# A minibinder against an NlpC/P60 peptidase

The surface this binder covers is a patch of methionine, proline and aromatic side chains, with arginines along its rim. It belongs to a putative phage cell wall peptidase of the NlpC/P60 family, from Pseudomonadota. All structures and binding outcomes here are computed predictions, and none comes from an assay.

Target sequence: MTTADPDKVIAAAREWLGTPYHNQASLNGVGCDCLGLVRGVWREVVGPEPDKLPRYSRDWGETSDVEVIALGAKNWLLPIALSDIGPGSVLVFRMRRGAIAKHLGIMSYDGMFIHSYDRLGVIEQKLTEPWRRRLAYAYDYPAERPEVQ

Starting binder, 65 residues: MMSIKETAQRLLYLLENFDEDDEEMIKEMKSLLKFLKSQEGLFEYISKEDFFLAEEIIKEMEDDN

Co-folded model of the target and the binder:
């Protein structure tokens, strides 16, 4: 399984800059949450989203289902070690020890990352130490949609 | 008495070294956030992203009551 071209991933993510934050949304320029951004980039770079996403509560991206997000990401994205994060990698943050890992972003160039953050929308910011120490999981996009077995 | 700059720098230090079991650190972070919220020019010394992260951490800890 090969990884998607990092330049394509980052270019796709940057098209979302300025999109307002909206829970459970994935509409470029209209609204998205952190998962919605990652899903939007998938649609552009990889292909149509999986037919059978797990049914989930309206709380999917915000609550106790965040480890379900990490498990779902394992099924569709390519898991990588945190030491292997590079341009285009999907980042998953755990905001405090013992909490569910519930926030996502996309690694960019020059130590920057792109995410949809509450009150700020889709921004590109530096991956500063406070954010870096909260990294819990990382993934790369596949070059092509995984084949259904 | 710490300046706005010194207070923001202290908040960043706490974020970088946060120990969720250290009640004095938690208390200090809450106090710094309360002070900084009302200060003009706050974001000259700490990014909005980092400040909002600090607020989120404290909010989540209060929700664990």
């Amino acid at each position: 399984m090969t990884t998607a071209d990092p330049d394509k991933v980052i270019a796709a993510a940057r098209e979302w800059l300025g999109t307002p934050y909206h829970n459970q949304a994935s509409l470029n320029g209209v609204g998205c949450d952190c998962l919605g951004l990652v899903r939007g980039v998938w649609r552009e770079v990889v292909g149509p989203e999986p037919d059978k996403l797990p049914r989930y509560s309206r709380d999917w991206g915000e609550t106790s289902d965040v480890e379900v997000i990490a498990l779902g990401a394992k099924n569709w994205l390519l898991p990588i070690a945190l030491s292997d994060i590079g341009p285009g990698s999907v980042l998953v943050f755990r905001m405090r020890r013992g909490a569910i890992a519930k926030h996502l972003g996309i690694m960019s160039y020059d130590g920057m990352f792109i995410h949809s953050y509450d009150r700020l929308g889709v921004i590109e910011q530096k991956l500063t130490e406070p954010w870096r120490r909260r990294l819990a999981y990382a993934y790369d996009y596949p070059a092509e949609r995984p084949e259904v077995q | 008495m710490m300046s706005i700059k010194e207070t923001a720098q202290r908040l960043l230090y706490l974020l970088e070294n946060f120990d969720e079991d250290d009640e004095e650190m938690i208390k200090e972070m809450k106090s710094l956030l309360k002070f900084l919220k009302s200060q003009e020019g706050l974001f000259e010394y700490i990014s909005k992203e980092d400040f909002f992260l600090a607020e989120e951490i404290i909010k989540e800890m209060e929700d664990d009551n």

The binder lays helix 3 across the patch, with its L53 against the target's P130 and W131. The end of helix 1 meets target P130 and R133, and the acidic loop after it reaches target R96 and R97. Throughout, residues numbered up to 65 are the binder's, and those with higher numbers are the target's. Each mutant is made from and compared with the parent, meaning the best design so far.

## Helix 3 and the end of helix 1

The first mutant is F52→Y, at a ring that rests against the target's R119 and L120. Its predicted affinity for the target is about the same, and the parent stays. Tyrosine keeps the same neighbours, so the ring presumably does the work and the hydroxyl adds little.

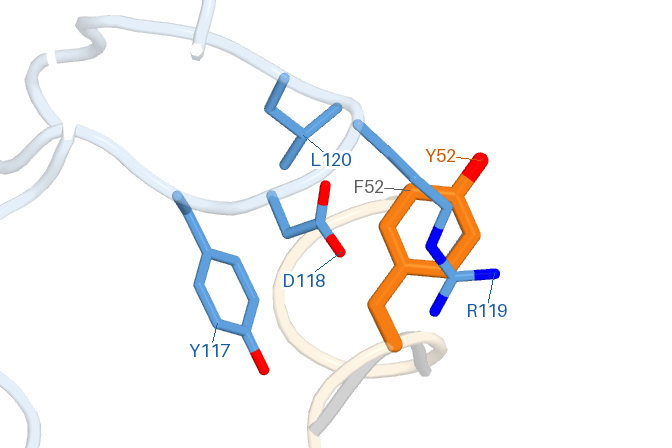
F52→Y, with the old side chain in gray, the new one in orange, and target residues Y117, D118, R119 and L120 in blue. Here and below, any dashes link polar atoms that lie close in one sampled model; the text counts only contacts that most of the models share.

N17→D changes a helix 1 residue that only grazes target R133. The modelled binding outlook is neutral, and the mutation is not kept. The aspartate hardly engages R133 either. Nearby, E20 gains a salt bridge to R134 while F18 loses its backbone hydrogen bond to R133, changes that may cancel.

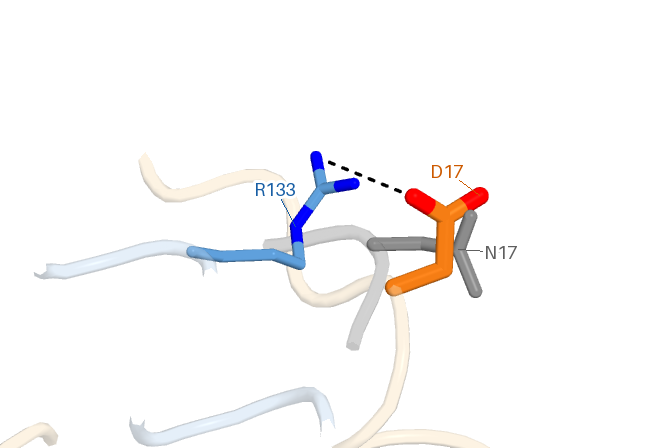
N17→D beside target R133.

E20→Q + L53→Y alters the loop glutamate that touches R96 and pairs with R97, along with the leucine on P130 and W131. For binding to the target, the pair is predicted to be strongly detrimental. No reliable bound arrangement emerges. Either the lost charge or a hydroxyl pushed into a nonpolar site could be responsible, and this mutant cannot separate them.

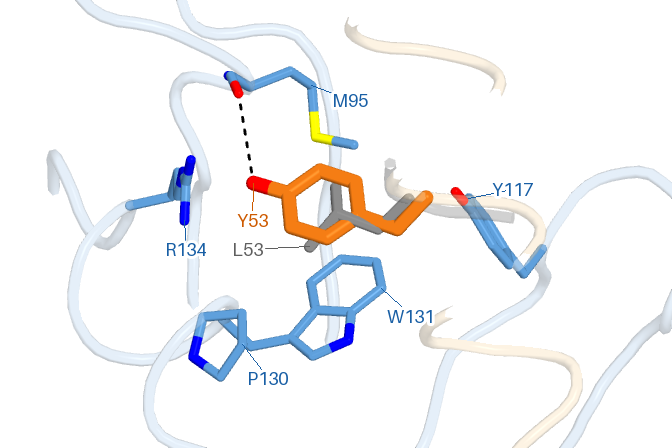
L53→Y among target M95, Y117, P130, W131 and R134.

E49→I replaces a helix 3 glutamate lying against the target's strand residues I123 and Q125. In the parent, this seems unfavorable to predicted binding. The isoleucine reaches H115, Y117, L120, Q125 and W131, D50 picks up T128 and F52 picks up Y117, while I57 leaves R134. The broader contact is no advantage here, and the contacts do not clearly explain why.

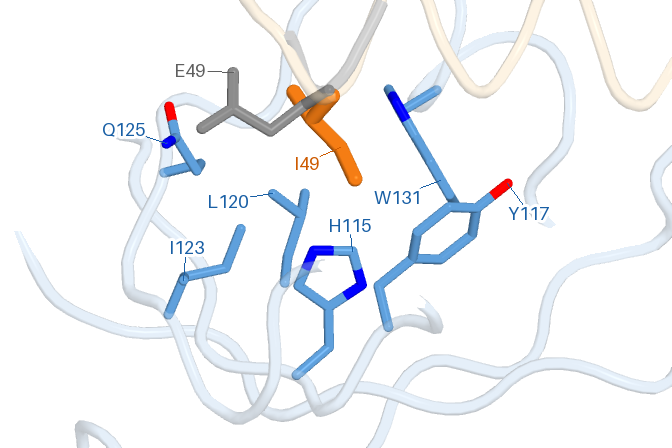
E49→I with target H115, Y117, L120, I123, Q125 and W131.

## The acidic residues around the rim

In E16→D + L42→A + D50→M + D64→N, the old E16 touches target P130 and makes a backbone hydrogen bond to R133, and D64 forms a salt bridge with R96. D50 only brushes T128 and W131, and L42 has no lasting contact. Computed affinity decreases. The binder's placement becomes uncertain, so the loss cannot be traced to any one mutation.

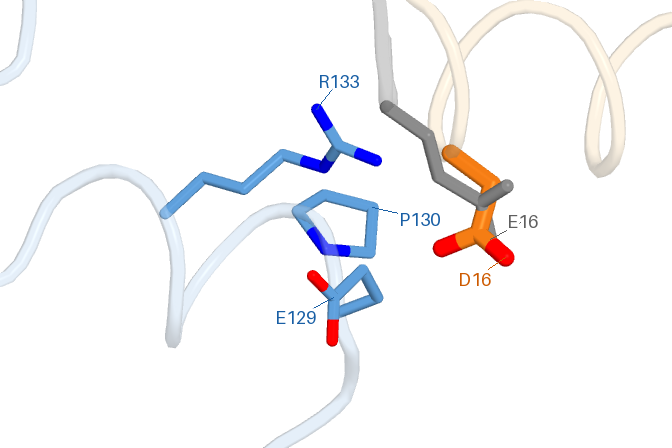
E16→D near target E129, P130 and R133.

E16→W + D50→T + E55→Q + E56→I revisits positions 16 and 50, and also changes E55, which pairs with target R119, and E56, which touches M95 and hydrogen-bonds to Y117. The predicted outlook for binding is negative. W16 lies against E129 and R133, T50 hydrogen-bonds to T128, and I56 meets M95, Y117 and W131. However, the bond to Y117 is gone, Q55 makes no stable contact, and F52 and K48 leave R119 and L120 respectively. The new packing probably fails to repay what helix 3 gives up.

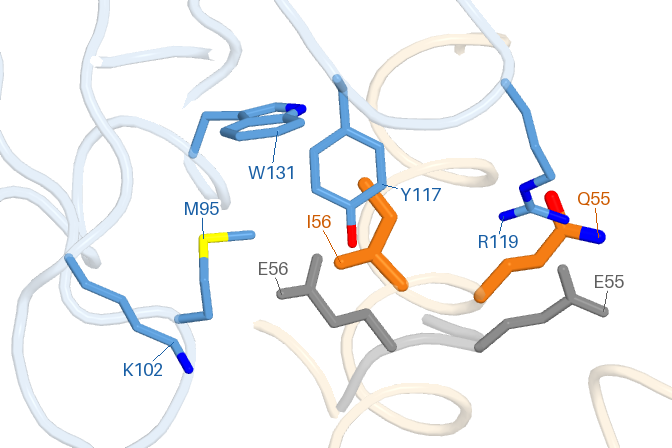
E56→I + E55→Q with target M95, K102, Y117, R119 and W131.

E16→I + D21→Q + D50→V + E60→D again changes E16 and D50, together with D21, a salt-bridge partner of target R97, and E60, which skims M95, R96 and A99. This set is expected to be severely detrimental to binding. The model finds no convincing way to seat it. Removing several acids from a binder that faces so many arginines is a plausible cause.

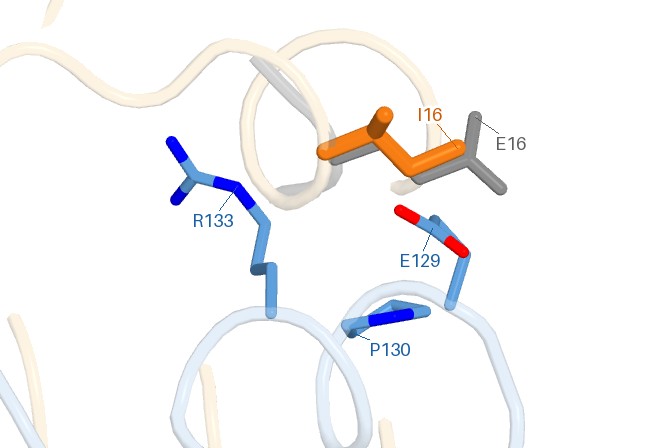
E16→I, with the mutant laid onto the parent's pose, near target E129, P130 and R133.

E20→Q now comes alone, at the glutamate that touches R96 and holds R97 by both a salt bridge and a hydrogen bond to its backbone. It appears inconsequential for predicted binding, and the parent stays. Glutamine gives up the salt bridge and the R96 contact but still lies against R97 and bonds to its backbone. The charge therefore looks dispensable, which points to L53→Y, alone or in combination, as the source of the earlier large loss.

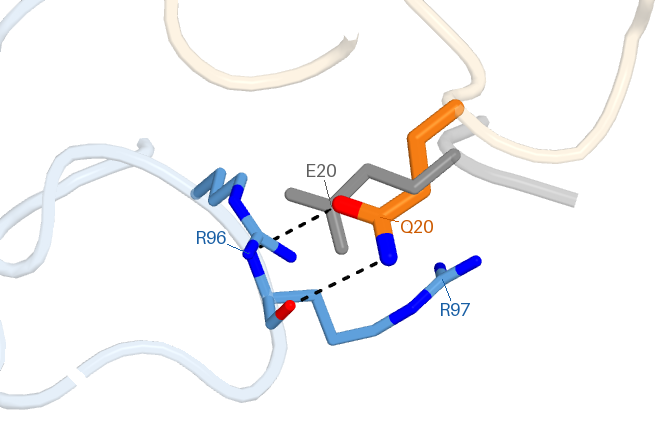
E20→Q beside target R96 and R97.

E16→D + E20→P + E49→Q + D64→N changes acids that meet, in turn, the target's P130 and R133, R96 and R97, I123 and Q125, and R96. The mutant's modelled affinity falls. Its position on the target is too doubtful to read contacts from. Proline may constrain the loop, and the reduced negative charge may also matter.

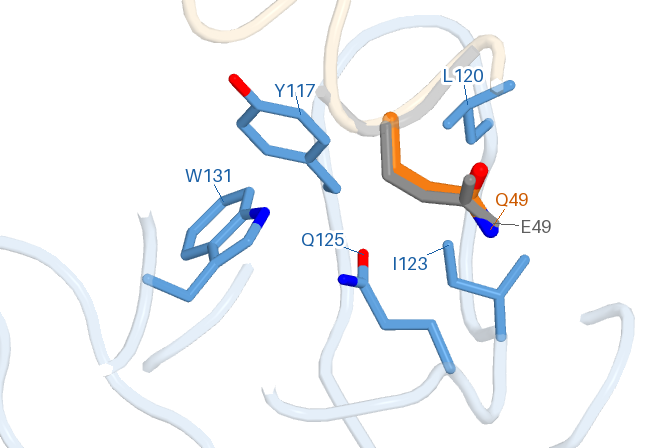
E49→Q with target Y117, L120, I123, Q125 and W131.

## The middle and tail of helix 3

E49→Q + L53→E changes the glutamate beside target I123 and Q125 and the leucine over P130 and W131. The computed binding outlook is strongly negative. No well-defined complex results. A carboxylate against proline and tryptophan would shed water for little return, making position 53 the likelier cause, though the two mutations are not separated.

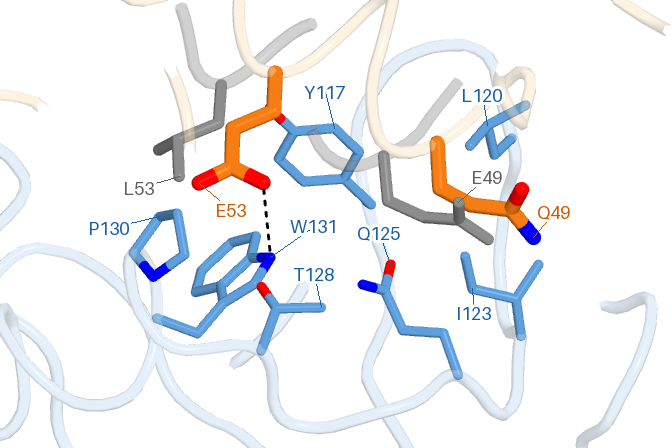
E49→Q + L53→E with target residues including I123, Q125, P130 and W131.

L53→W + E56→D enlarges that same leucine and shortens the acid that touches target M95 and Y117. The pair is predicted to benefit binding, and this mutant becomes the parent. W53 spreads over F93, M95, Y117, P130, W131 and R134 and hydrogen-bonds to the backbone of P130. D56 keeps the glutamate's contacts and adds a salt bridge with R119. Further along, I57 and E60 meet M95, and M61 meets R96. Fuller coverage of the nonpolar patch probably helps, but the credit belongs to the pair.

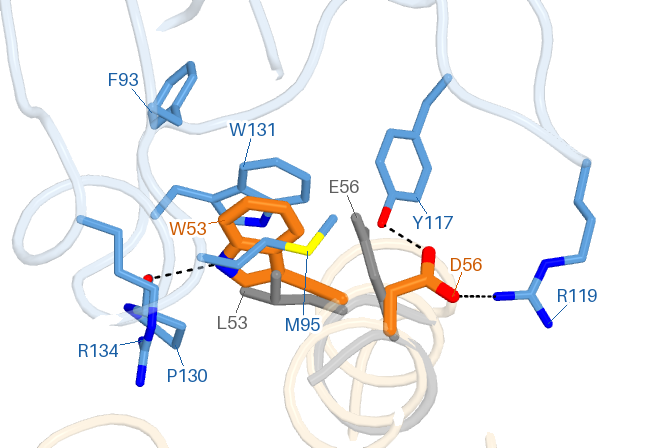
L53→W + E56→D among target F93, M95, Y117, R119, P130, W131 and R134.

D64→N neutralizes the aspartate near the binder's C terminus that pairs with target R96. In the new parent it seems favorable to predicted binding, and it is carried forward. N64 stays against R96 without the salt bridge. The loop contacts also shift: F18 gains a backbone hydrogen bond to R134, and D19 touches R133 and bonds backbone to backbone with R97, while E20 lets go of R96 and the R97 backbone. The gain may come from this rearrangement. The same mutation was present in two poorer mutants, so a group's result says little about each member.

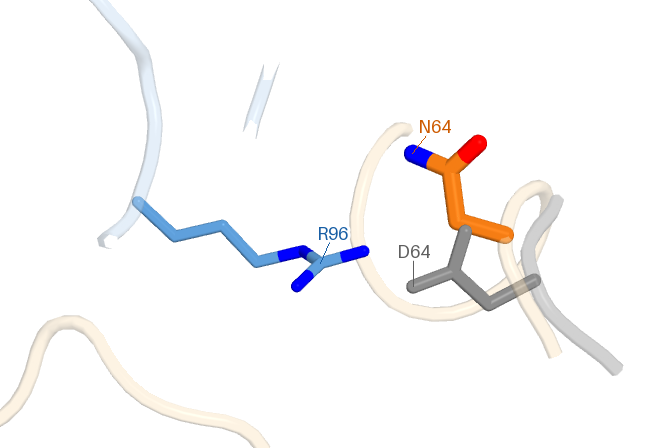
D64→N beside target R96.

## The contacts around target Y117, R119 and R134

D56→H replaces the aspartate that touches target M95, hydrogen-bonds to Y117 and pairs with R119. Predicted affinity drops sharply. The binder can no longer be placed with any certainty. Histidine lacks the negative charge, and its ring may be hard to accommodate next to the bulky W53 of this parent.

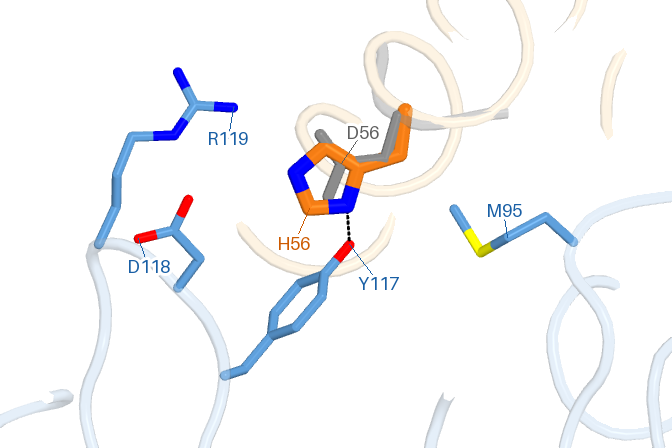
D56→H with target M95, Y117, D118 and R119.

Next is D21→N + F52→L + E55→D + M61→Q. In this parent D21 pairs with target R96, M61 leans on that arginine, and E55 pairs with R119. F52 lies against Y117, R119 and L120, with backbone hydrogen bonds to Y117 and R119. The modelled outlook is very poor, and there is no trustworthy structure to inspect. Weakening the hold on R96 and R119 at once is a reasonable guess at the cause.

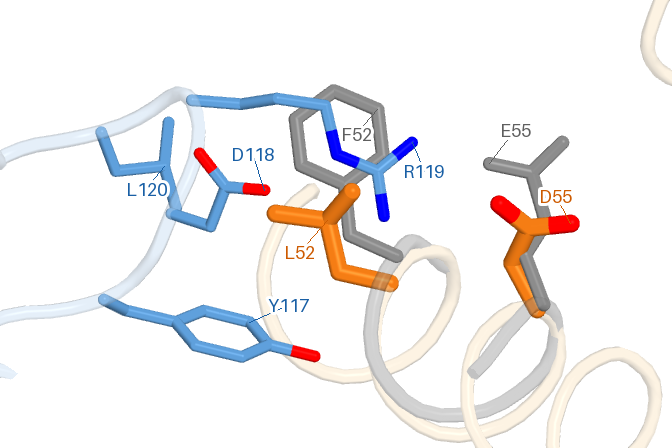
F52→L + E55→D, with the mutant laid onto the parent's pose, near target Y117, D118, R119 and L120.

In L15→Y + F18→E + E49→Y + I57→E, the old L15 and F18 make backbone hydrogen bonds to target R134, with L15 also touching P130. E49 sits by I123 and Q125, and I57 by M95 and R134. The combination is computed to be highly detrimental to binding. Its bound geometry is unresolved. Putting acids in place of two hydrophobic residues could disturb the binder's own fold as well as the interface.

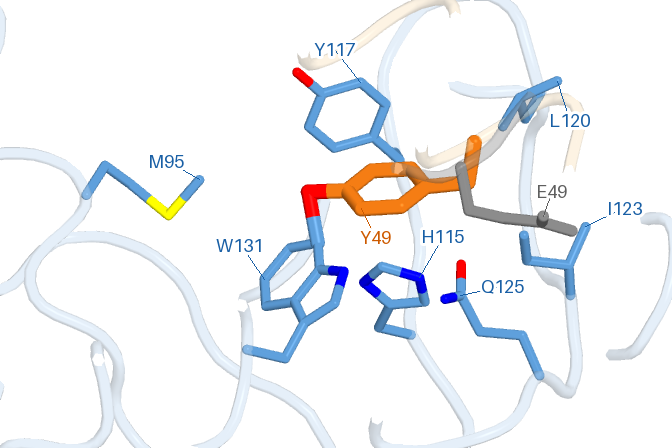
E49→Y with target residues including H115, Y117, I123, Q125 and W131.

E44→K + F52→Y + W53→F + D56→H changes a loop residue with no persistent target contact, the ring on Y117, R119 and L120, the tryptophan covering the central patch, and the aspartate that bonds to Y117 and R119. Together these appear favorable to predicted binding, and the mutant becomes the parent. Y52 rests on R119 and L120, F53 covers M95, P130, W131 and R134, and H56 lies against M95 and Y117, hydrogen-bonding to the latter. K44 has no steady partner. E20 regains its bond to the R97 backbone, D21 pairs with R97 again, and the backbone bond from L15 moves from R134 to R133.

D56→H alone is predicted to be very damaging, so its effect depends on its company. The smaller ring at 53 may leave room for histidine, although no mutant tests that pairing by itself.

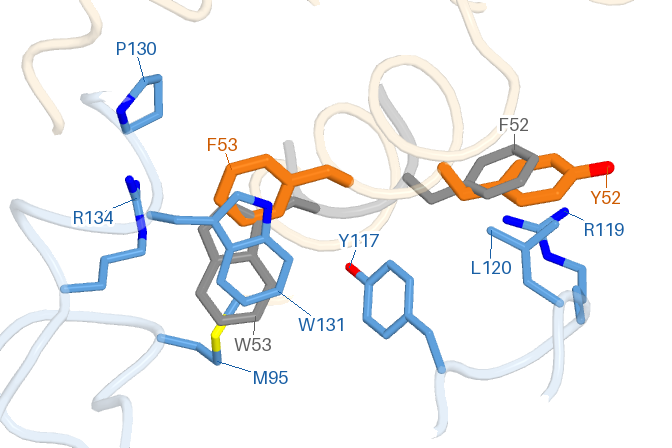
W53→F + F52→Y among target M95, Y117, R119, L120, P130, W131 and R134.

E20→P + E49→Q + Y52→F + I57→L changes the residues that meet, in turn, target R97, Q125, R119 and L120, and R134. Expected affinity decreases greatly, and the parent stays. The model cannot settle on a binding mode. E20→P and E49→Q also occur together in an earlier poorer mutant, which casts suspicion on them, but neither is tried alone.

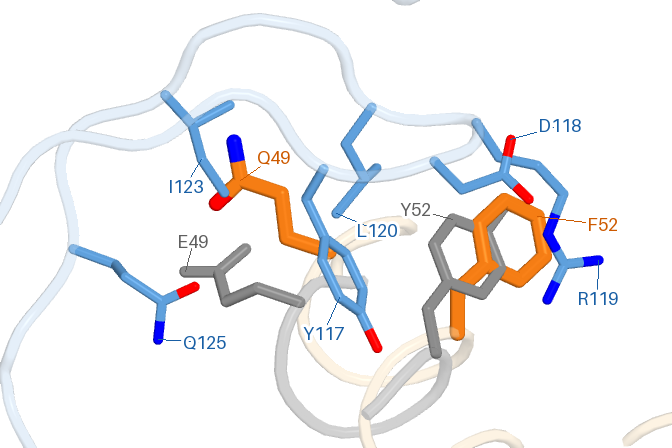
E49→Q + Y52→F with target Y117, D118, R119, L120, I123 and Q125.

## The whole interface

The best design comes from carrying forward L53→W + E56→D, then D64→N, then E44→K + F52→Y + W53→F + D56→H. Its net difference from the start is E44→K + F52→Y + L53→F + E56→H + D64→N. It is predicted to bind far better than the starting design, and its interface is modelled with confidence.

Final sequence: MMSIKETAQRLLYLLENFDEDDEEMIKEMKSLLKFLKSQEGLFKYISKEDFYFAEHIIKEMEDNN

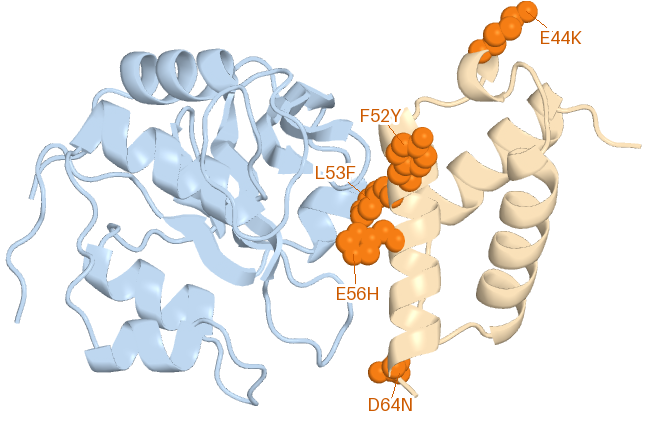
The final complex, with the target in pale blue, the binder in pale orange, and the side chains that differ from the start as orange spheres.

The predictions favor a binder whose helix 3 puts a hydrophobic side chain at position 53 onto target M95, P130, W131 and R134. Tryptophan and phenylalanine both appear there in improved designs, whereas tyrosine and glutamate appear only in much poorer ones. Position 56 is best given a side chain that can hydrogen-bond to target Y117, chosen together with its neighbours: aspartate alongside W53, or histidine alongside F53 and Y52. At position 52, either phenylalanine or tyrosine suits target R119 and L120.

Around that centre, the favored design gives the target's arginines polar partners: E55 for R119, E20 and D21 for R97, E60 and N64 for R96, and backbone hydrogen bonds from L15 and E16 for R133. I57 and M61 add nonpolar contact with R134 and R96. The polar partners need not all be charged, since an amide is tolerated at 20 and preferred at 64 in the parents where each is tried alone. The predictions argue against stripping several rim acids at once, against histidine at 56 beside tryptophan at 53, and against trading E49 for isoleucine to gain contact. Proline at 20 and acids in place of F18 or I57 also look best avoided, though that evidence comes only from combined mutations.